A nanobody against a peptidylprolyl isomerase

The surface this nanobody covers is a patchwork of strand, helix and loop on a peptidylprolyl isomerase. Aromatic and aliphatic side chains lie there among aspartates and arginines. Every structure here is a model, and every verdict on whether a mutation strengthens, weakens or preserves binding comes from computation rather than experiment.

The target: MRFFTLFSVALTSLLSTSALAAEEVKPNGLKIEVTHEVKCNRPTKNGDNIEMHYSGYLLDGTKFDASYDRGSPLTFKLGTGRVIKGWDQGLQDMCIGEKRKLTIPPSLAYGQRAVGPIPAGSTLVFDTELVAISGVPKEDL

The starting nanobody: QVQLQESGGGLVQAGGSLRLSCAASGSIGFFDFMTWYRQAPGKQREWVATMSSSGRTHYASSVEGRFTLSRDNAKNTVYLQMNSLKPEDTAVYYCNLLRGDEEYWGQGTQVTVSS

Folding the sequences together gives this model.
Amino acid sequence: MRFFTLFSVALTSLLSTSALAAEEVKPNGLKIEVTHEVKCNRPTKNGDNIEMHYSGYLLDGTKFDASYDRGSPLTFKLGTGRVIKGWDQGLQDMCIGEKRKLTIPPSLAYGQRAVGPIPAGSTLVFDTELVAISGVPKEDL
Amino acid sequence: QVQLQESGGGLVQAGGSLRLSCAASGSIGFFDFMTWYRQAPGKQREWVATMSSSGRTHYASSVEGRFTLSRDNAKNTVYLQMNSLKPEDTAVYYCNLLRGDEEYWGQGTQVTVSS
């Protein structure tokens, strides 16, 4: 009875923390953390032209790119290999206004290739915000 | 397909300047990075400078303060302004474009800095 009561209080505290941002780690190592949730009836899918704000970092926090530096979002066709694989996979089923933190292993980024300030074998971290989907109105829920 | 054409290489005295150009053709669209590399005889290709799609620039420590990247979007061209050139800067300079899994290389332009 007394041990059960202590467990219930601890489980309640853990349940309270589970109300934070949603997180998924895929079998291929892609980590998707929803940092600002938005509900919608029409999320992103393959073939959409989407507008994305982002900041890109190394694991040590070094920023290597940011759409905010140019003052406009990046526009691209989702799921077509125009961006690294971690983006094509990690930005699926995303609502306009949603924010995600993507942690992308090298196999879904640049692999063992060094690219400018990005060392070979780097894991990359992106803070992302879906600004728009072409032809899709923003939903008012 | 993207094709890259470098130009602006040549012979220059130490302390002089050159401006390299990398002109892109085809459907360039979005890219992740445009990068200059160089390769001296008998050495491995080394990174020189990178411009991200956002226009953010990054330089190798050996060239920082002497080399400057810029671009002209109307001409699909990235420039490498090279000032205070040293004999150690002698190399073939290559332009590279990276877009997702796709990587494109120019054929290179020779830079020779005489002492």

Numbering runs sequentially along each chain rather than by an antibody scheme. Mutations are always in the binder, whose CDR1, CDR2 and CDR3 loops all meet the target. Each variant is built on and compared with the reference, the best design so far, initially the starting nanobody.

What happens with F33R+S52Y+L98W, one mutation in each CDR?

Prediction: The variant ranks far lower. In the reference, F33 lies against the target's F64, Y110, V115 and I118, S52 hydrogen-bonds to target D65, and L98 touches target Y110 and V115. The variant cannot be placed reliably. A charge in a greasy patch and added bulk are both plausible causes.

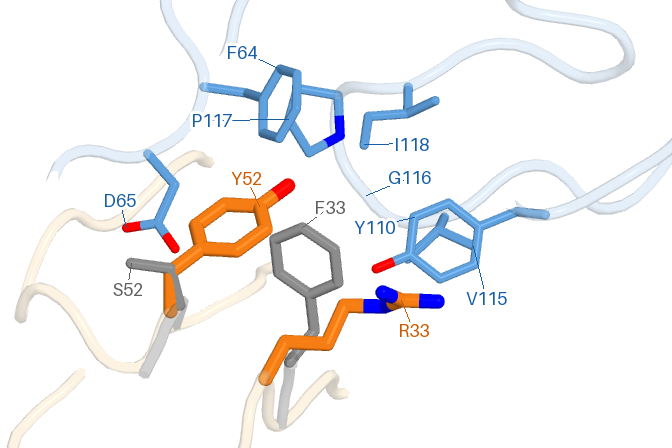
F33R and S52Y laid onto the reference pose near target F64, D65 and Y110, with old side chains gray, new ones orange and target residues blue. Throughout, dashed lines are the polar contacts of just the one model drawn; the description keeps to bonds found in a majority of the models.

How does S53L+G100A, in CDR2 and CDR3, compare?

Prediction: It ranks higher and becomes the reference. Both old residues only graze the target. Now L53 rests on the target's L74 and A100 on its V83, while binder S54 and L98 gain contact with target A66 and R113, respectively. Added hydrophobic contact probably helps, though neither mutation is tested alone.

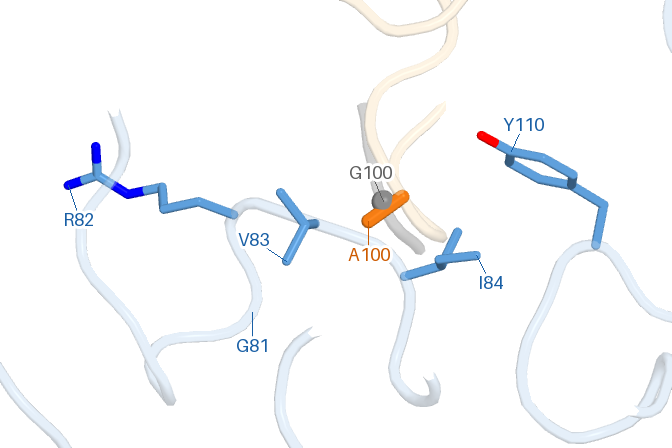
G100A beside target R82, V83 and I84.

What about S52P+H58Q in CDR2, joined by A100L?

Prediction: The combination is predicted to be severely damaging. Proline lacks the hydroxyl that S52 offers target D65. Glutamine replaces a ring that touches target P117 and hydrogen-bonds to the F64 backbone, and leucine may crowd target V83. With no dependable model of the complex, these remain suspicions.

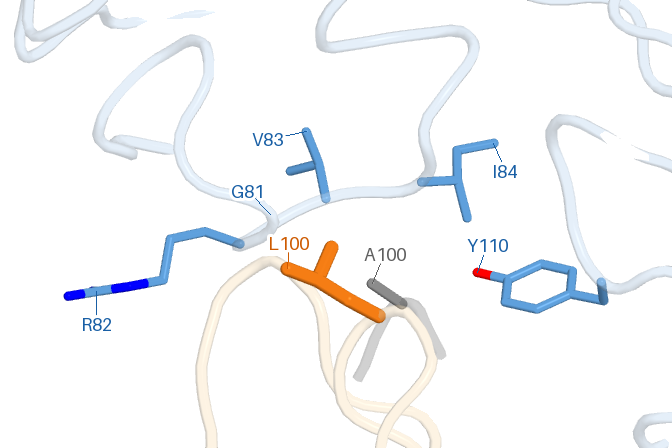
A100L laid onto the reference pose near target R82, V83 and I84.

Where does D32T+S54D, in CDR1 and CDR2, land?

Prediction: Predicted affinity decreases sharply. D32 hydrogen-bonds to the target's Y110, which T32 scarcely reaches. D54 keeps a backbone hydrogen bond to target D65 but brings negative charge close to both D65 and D69, where repulsion is likely. Binder S52 also loses its bond to D65, and H58 its bond to the target's F64 backbone.

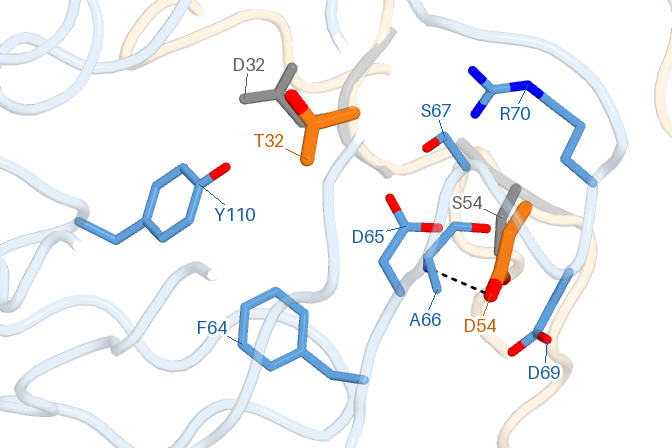
S54D and D32T with target D65, D69, R70 and Y110.

What follows from D32A+F33Y+L53V?

Prediction: This variant ranks lower. A32 gives up the hydrogen bond to target Y110. Y33 gains one to target D65, but of the hydrophobic partners of F33 it retains only V115. The shorter V53 hardly reaches target L74. The new polar contact apparently fails to repay these losses.

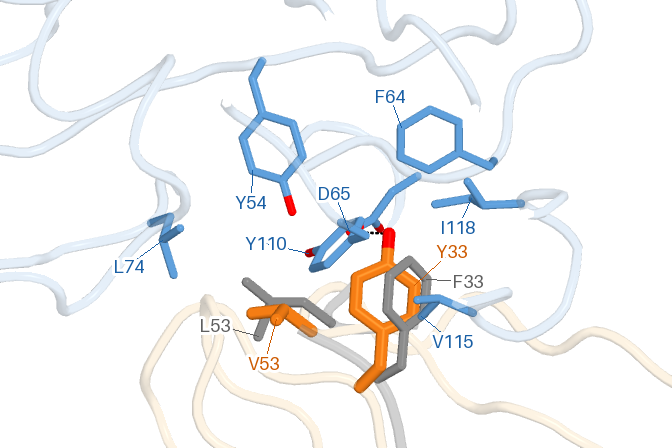
F33Y and L53V among target F64, D65, L74 and V115.

What does R56N do on its own in CDR2?

Prediction: It is predicted to be highly damaging. R56 forms a salt bridge with the target's D69, despite lying near the positive K63. N56 instead hydrogen-bonds to the target's A66 backbone and touches R70. CDR1 contacts change too: F30 leaves target R82 and V83, and D32 loses its bond to Y110. The salt bridge may therefore help position the whole nanobody.

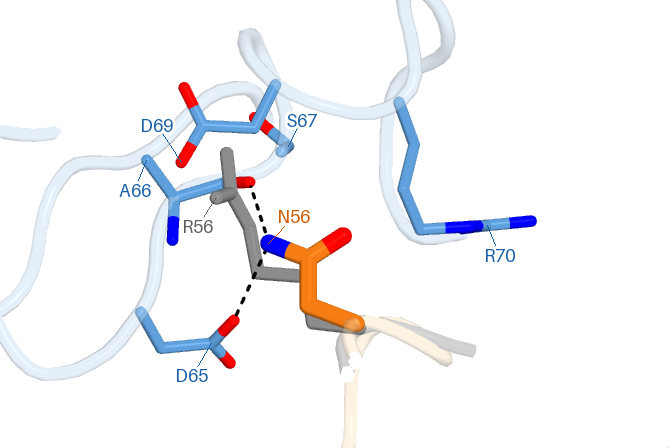
R56N near target A66, D69 and R70, with the old binder laid onto the new pose.

How does S54V fare alongside L98M+R99W in CDR3?

Prediction: The trio ranks much lower, and its placement is uncertain. Valine removes the S54 hydroxyl beside target D65, while methionine replaces a leucine fitted against target Y110, R113 and V115. R99 only brushes target R82, so its contacts say little about tryptophan's effect.

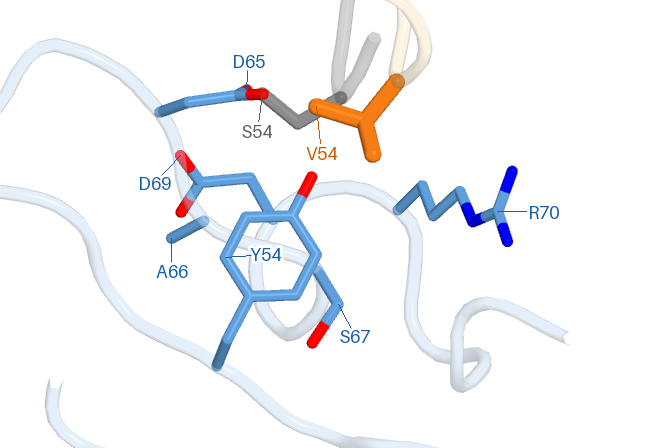
S54V beside target D65, A66 and R70.

And D32E+S54R?

Prediction: There is a large decrease in predicted affinity. Yet E32 preserves the hydrogen bond to target Y110. R54 gives up serine's hydrogen bonds to target D65, but spreads across the target's Y54, D65, A66, S67 and R70 and hydrogen-bonds to R70 and S72. The contacts do not readily explain the result, and a longer list of them is no guarantee of a better design.

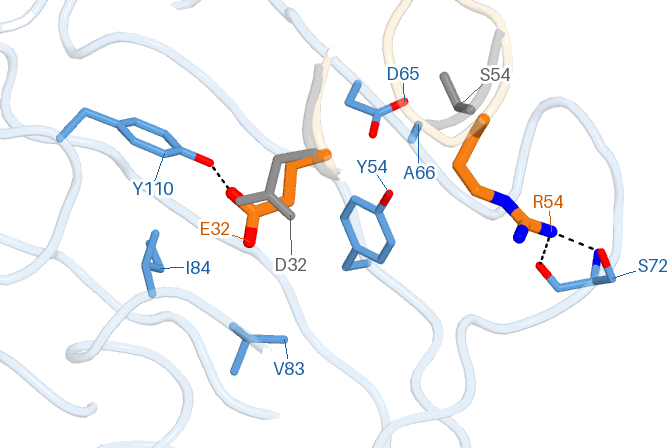
S54R and D32E with target Y54, D65, S72 and Y110.

What is the effect of S54W+H58V+L98E?

Prediction: It ranks far below the reference, with no trustworthy binding geometry. Tryptophan adds great bulk by target D65 and A66, valine removes the ring next to target P117, and glutamate puts a charge where leucine meets target Y110 and V115. Any of these could be responsible.

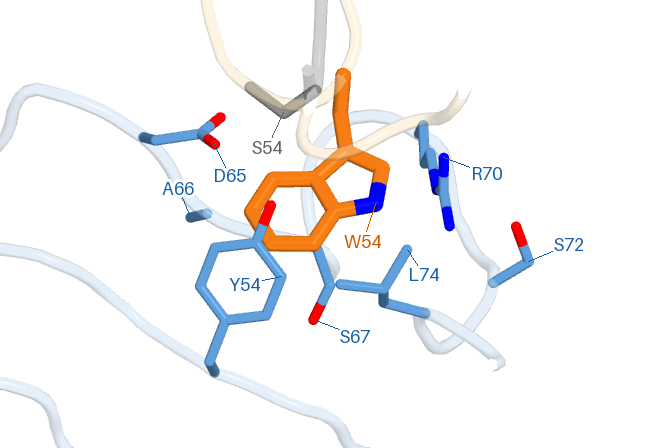
S54W laid onto the reference pose near target D65, A66 and R70.

How about S54Q+R56L+L98I?

Prediction: Together they are predicted to be very damaging, and the model settles on no clear arrangement. Glutamine lengthens the side chain by target D65, and isoleucine reshapes the contact with target Y110 and V115. Leucine cannot form the salt bridge to target D69, a likely contributor given R56N.

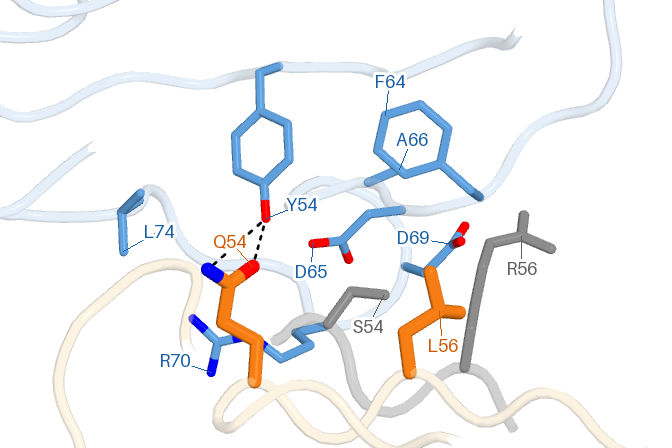
S54Q and R56L near target D65, D69 and R70.

What does S54G do by itself?

Prediction: Predicted affinity increases, and S54G joins the reference. Glycine loses the side-chain hydrogen bond to target D65 but keeps the backbone one, and its main chain bonds to that of target R70. Binder R56 also gains contact with target F64. Glycine's small size and flexibility may let CDR2 settle closer, which would fit the poor showing of every variant with a larger residue here, although those all carry other mutations.

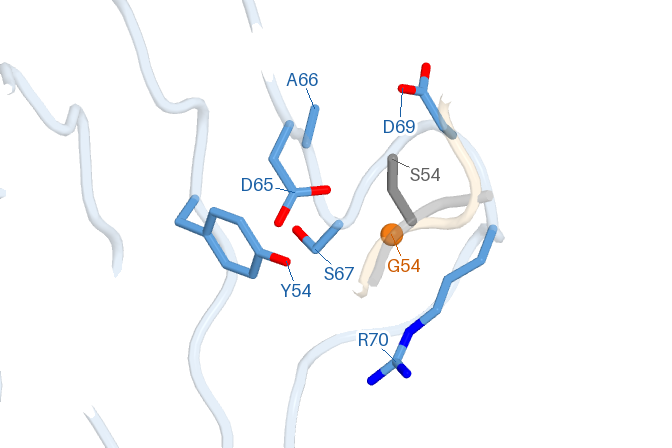
S54G beside target D65, A66 and R70.

Where does F33Y+S52Y stand?

Prediction: It ranks much lower and yields no reliable pose. Y33 adds a hydroxyl at the hydrophobic patch around target F64 and V115, and Y52 puts a large ring where serine bonds to target D65. An earlier variant with F33Y could still be placed, whereas neither with S52Y can, which hints at crowding at position 52.

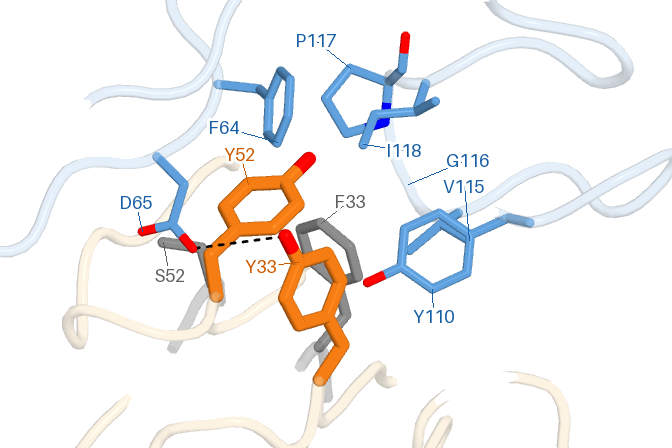
F33Y and S52Y near target F64, D65, Y110 and V115.

What comes of G29D in CDR1 with L53R+H58F in CDR2?

Prediction: The set is predicted to be advantageous and is carried forward as the reference. G29 only skims target R82, whereas D29 forms a salt bridge with target R70. R53 keeps leucine's contact with target L74 and adds hydrogen bonds to target Y54 and, through its backbone, R70. F58 still lies against target F64 and P117. It loses histidine's bond to the F64 backbone, but binder S52 gains one. These gains seem to outweigh the like charges of R53 and target R70, and the loss of binder F30's contacts with target L74, F76 and R82. No single mutation can be credited.

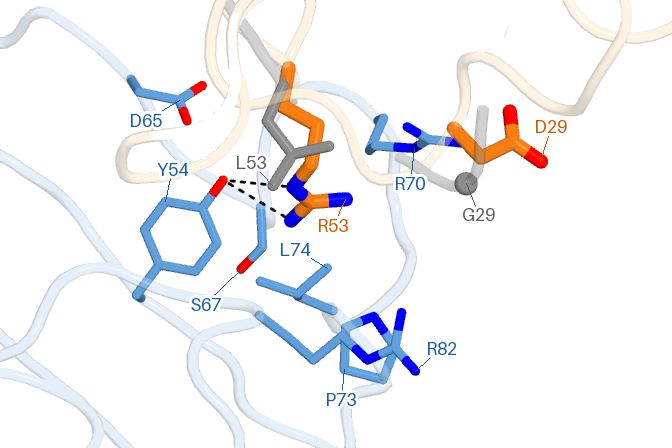
L53R and G29D with target Y54, R70, L74 and R82.

What does S52K+R53K+A100F bring?

Prediction: Predicted affinity decreases steeply, and the complex cannot be modelled with confidence. Lysine could in principle pair with target D65, but may be too long for the space S52 occupies. K53 keeps the charge but loses arginine's flat, hydrogen-bonding head by target Y54, and F100 may be too large beside target V83.

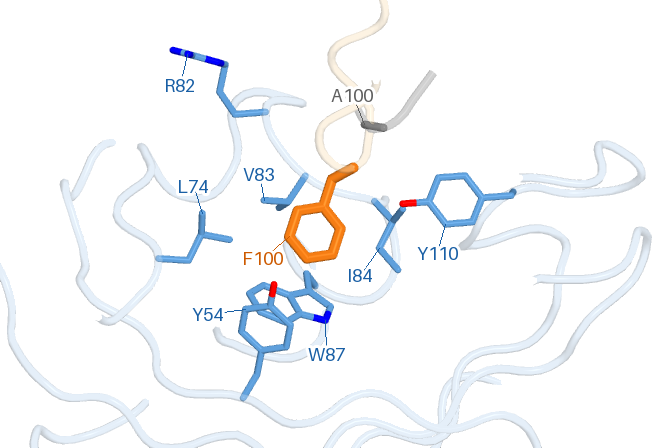
A100F near target R82, V83 and I84.

How does D32S+R53Y+F58Y measure up?

Prediction: The variant ranks lower. S32 loses hold of target Y110. Y53 still touches target Y54 and L74 but lacks arginine's hydrogen bond to Y54, and the salt bridge from binder D29 to target R70 disappears. Y58 keeps its ring contacts and bonds to the target's F64 backbone, while binder S52 stops doing so. The lost polar links plausibly account for the decline.

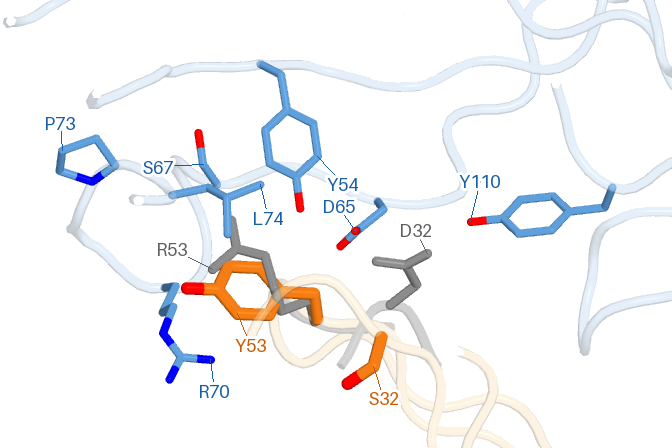
R53Y and D32S with target Y54, R70, L74 and Y110.

And F58Y alone?

Prediction: It is predicted to be tolerated, ranking about level, so the reference keeps F58. The ring still meets target F64 and P117, and tyrosine adds hydrogen bonds to the target's K63 and F64 backbone. These may be offset as binder S52 loses its bond to F64 and R53 loses some contact with target Y54. The previous decline thus probably stems from D32S, R53Y or both.

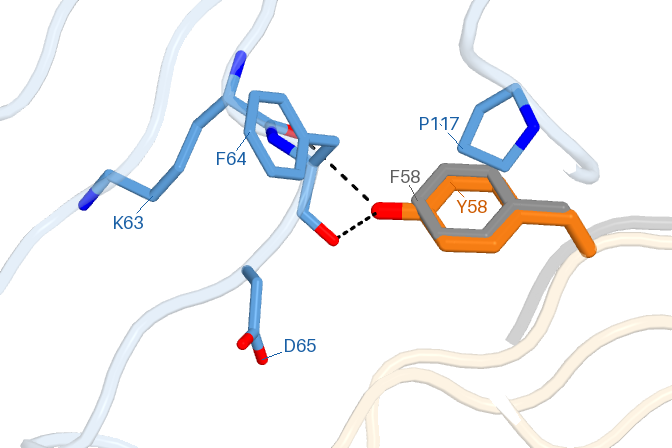
F58Y beside target K63, F64 and P117.

The best design overall carries G29D+S53R+S54G+H58F+G100A. It ranks far higher than the starting nanobody, and its interface is predicted with confidence.

Its sequence: QVQLQESGGGLVQAGGSLRLSCAASGSIDFFDFMTWYRQAPGKQREWVATMSRGGRTFYASSVEGRFTLSRDNAKNTVYLQMNSLKPEDTAVYYCNLLRADEEYWGQGTQVTVSS

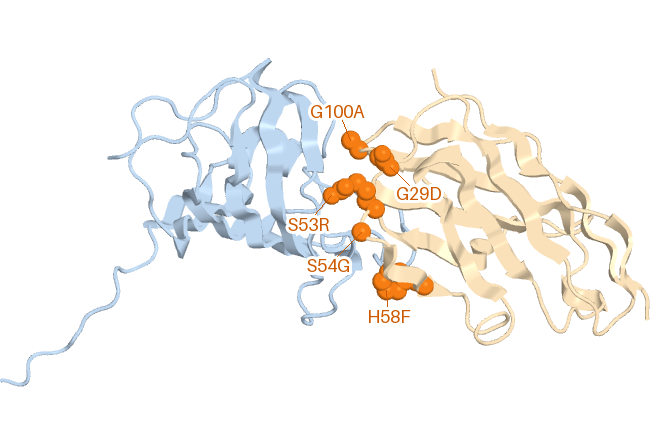
The whole final complex, with the target pale blue, the binder pale orange and side chains that differ from the start as orange spheres.

What, then, does this target want from a binder? The predictions favor hydrophobic side chains against its F64, Y110, V115, P117 and I118: phenylalanine at binder position 33, leucine at 98, and phenylalanine or tyrosine at 58. A small alanine at 100 suits target V83.

Beside the target's acidic D65 and D69, they favor serine at 52, glycine at 54 and arginine at 56, the last two supported by single mutations. The best design also pairs D29 with target R70, lays R53 across target Y54 and L74, and hydrogen-bonds D32 to target Y110, though these are tested only in combinations.

The predictions argue against giving up the salt bridge at 56. More tentatively, they disfavor bulk at 52, 54 or 100, negative charge near target D65 and D69, and replacing D32, F33 or L98. Extra hydrogen bonds alone do not ensure higher predicted affinity, particularly when they displace existing contacts.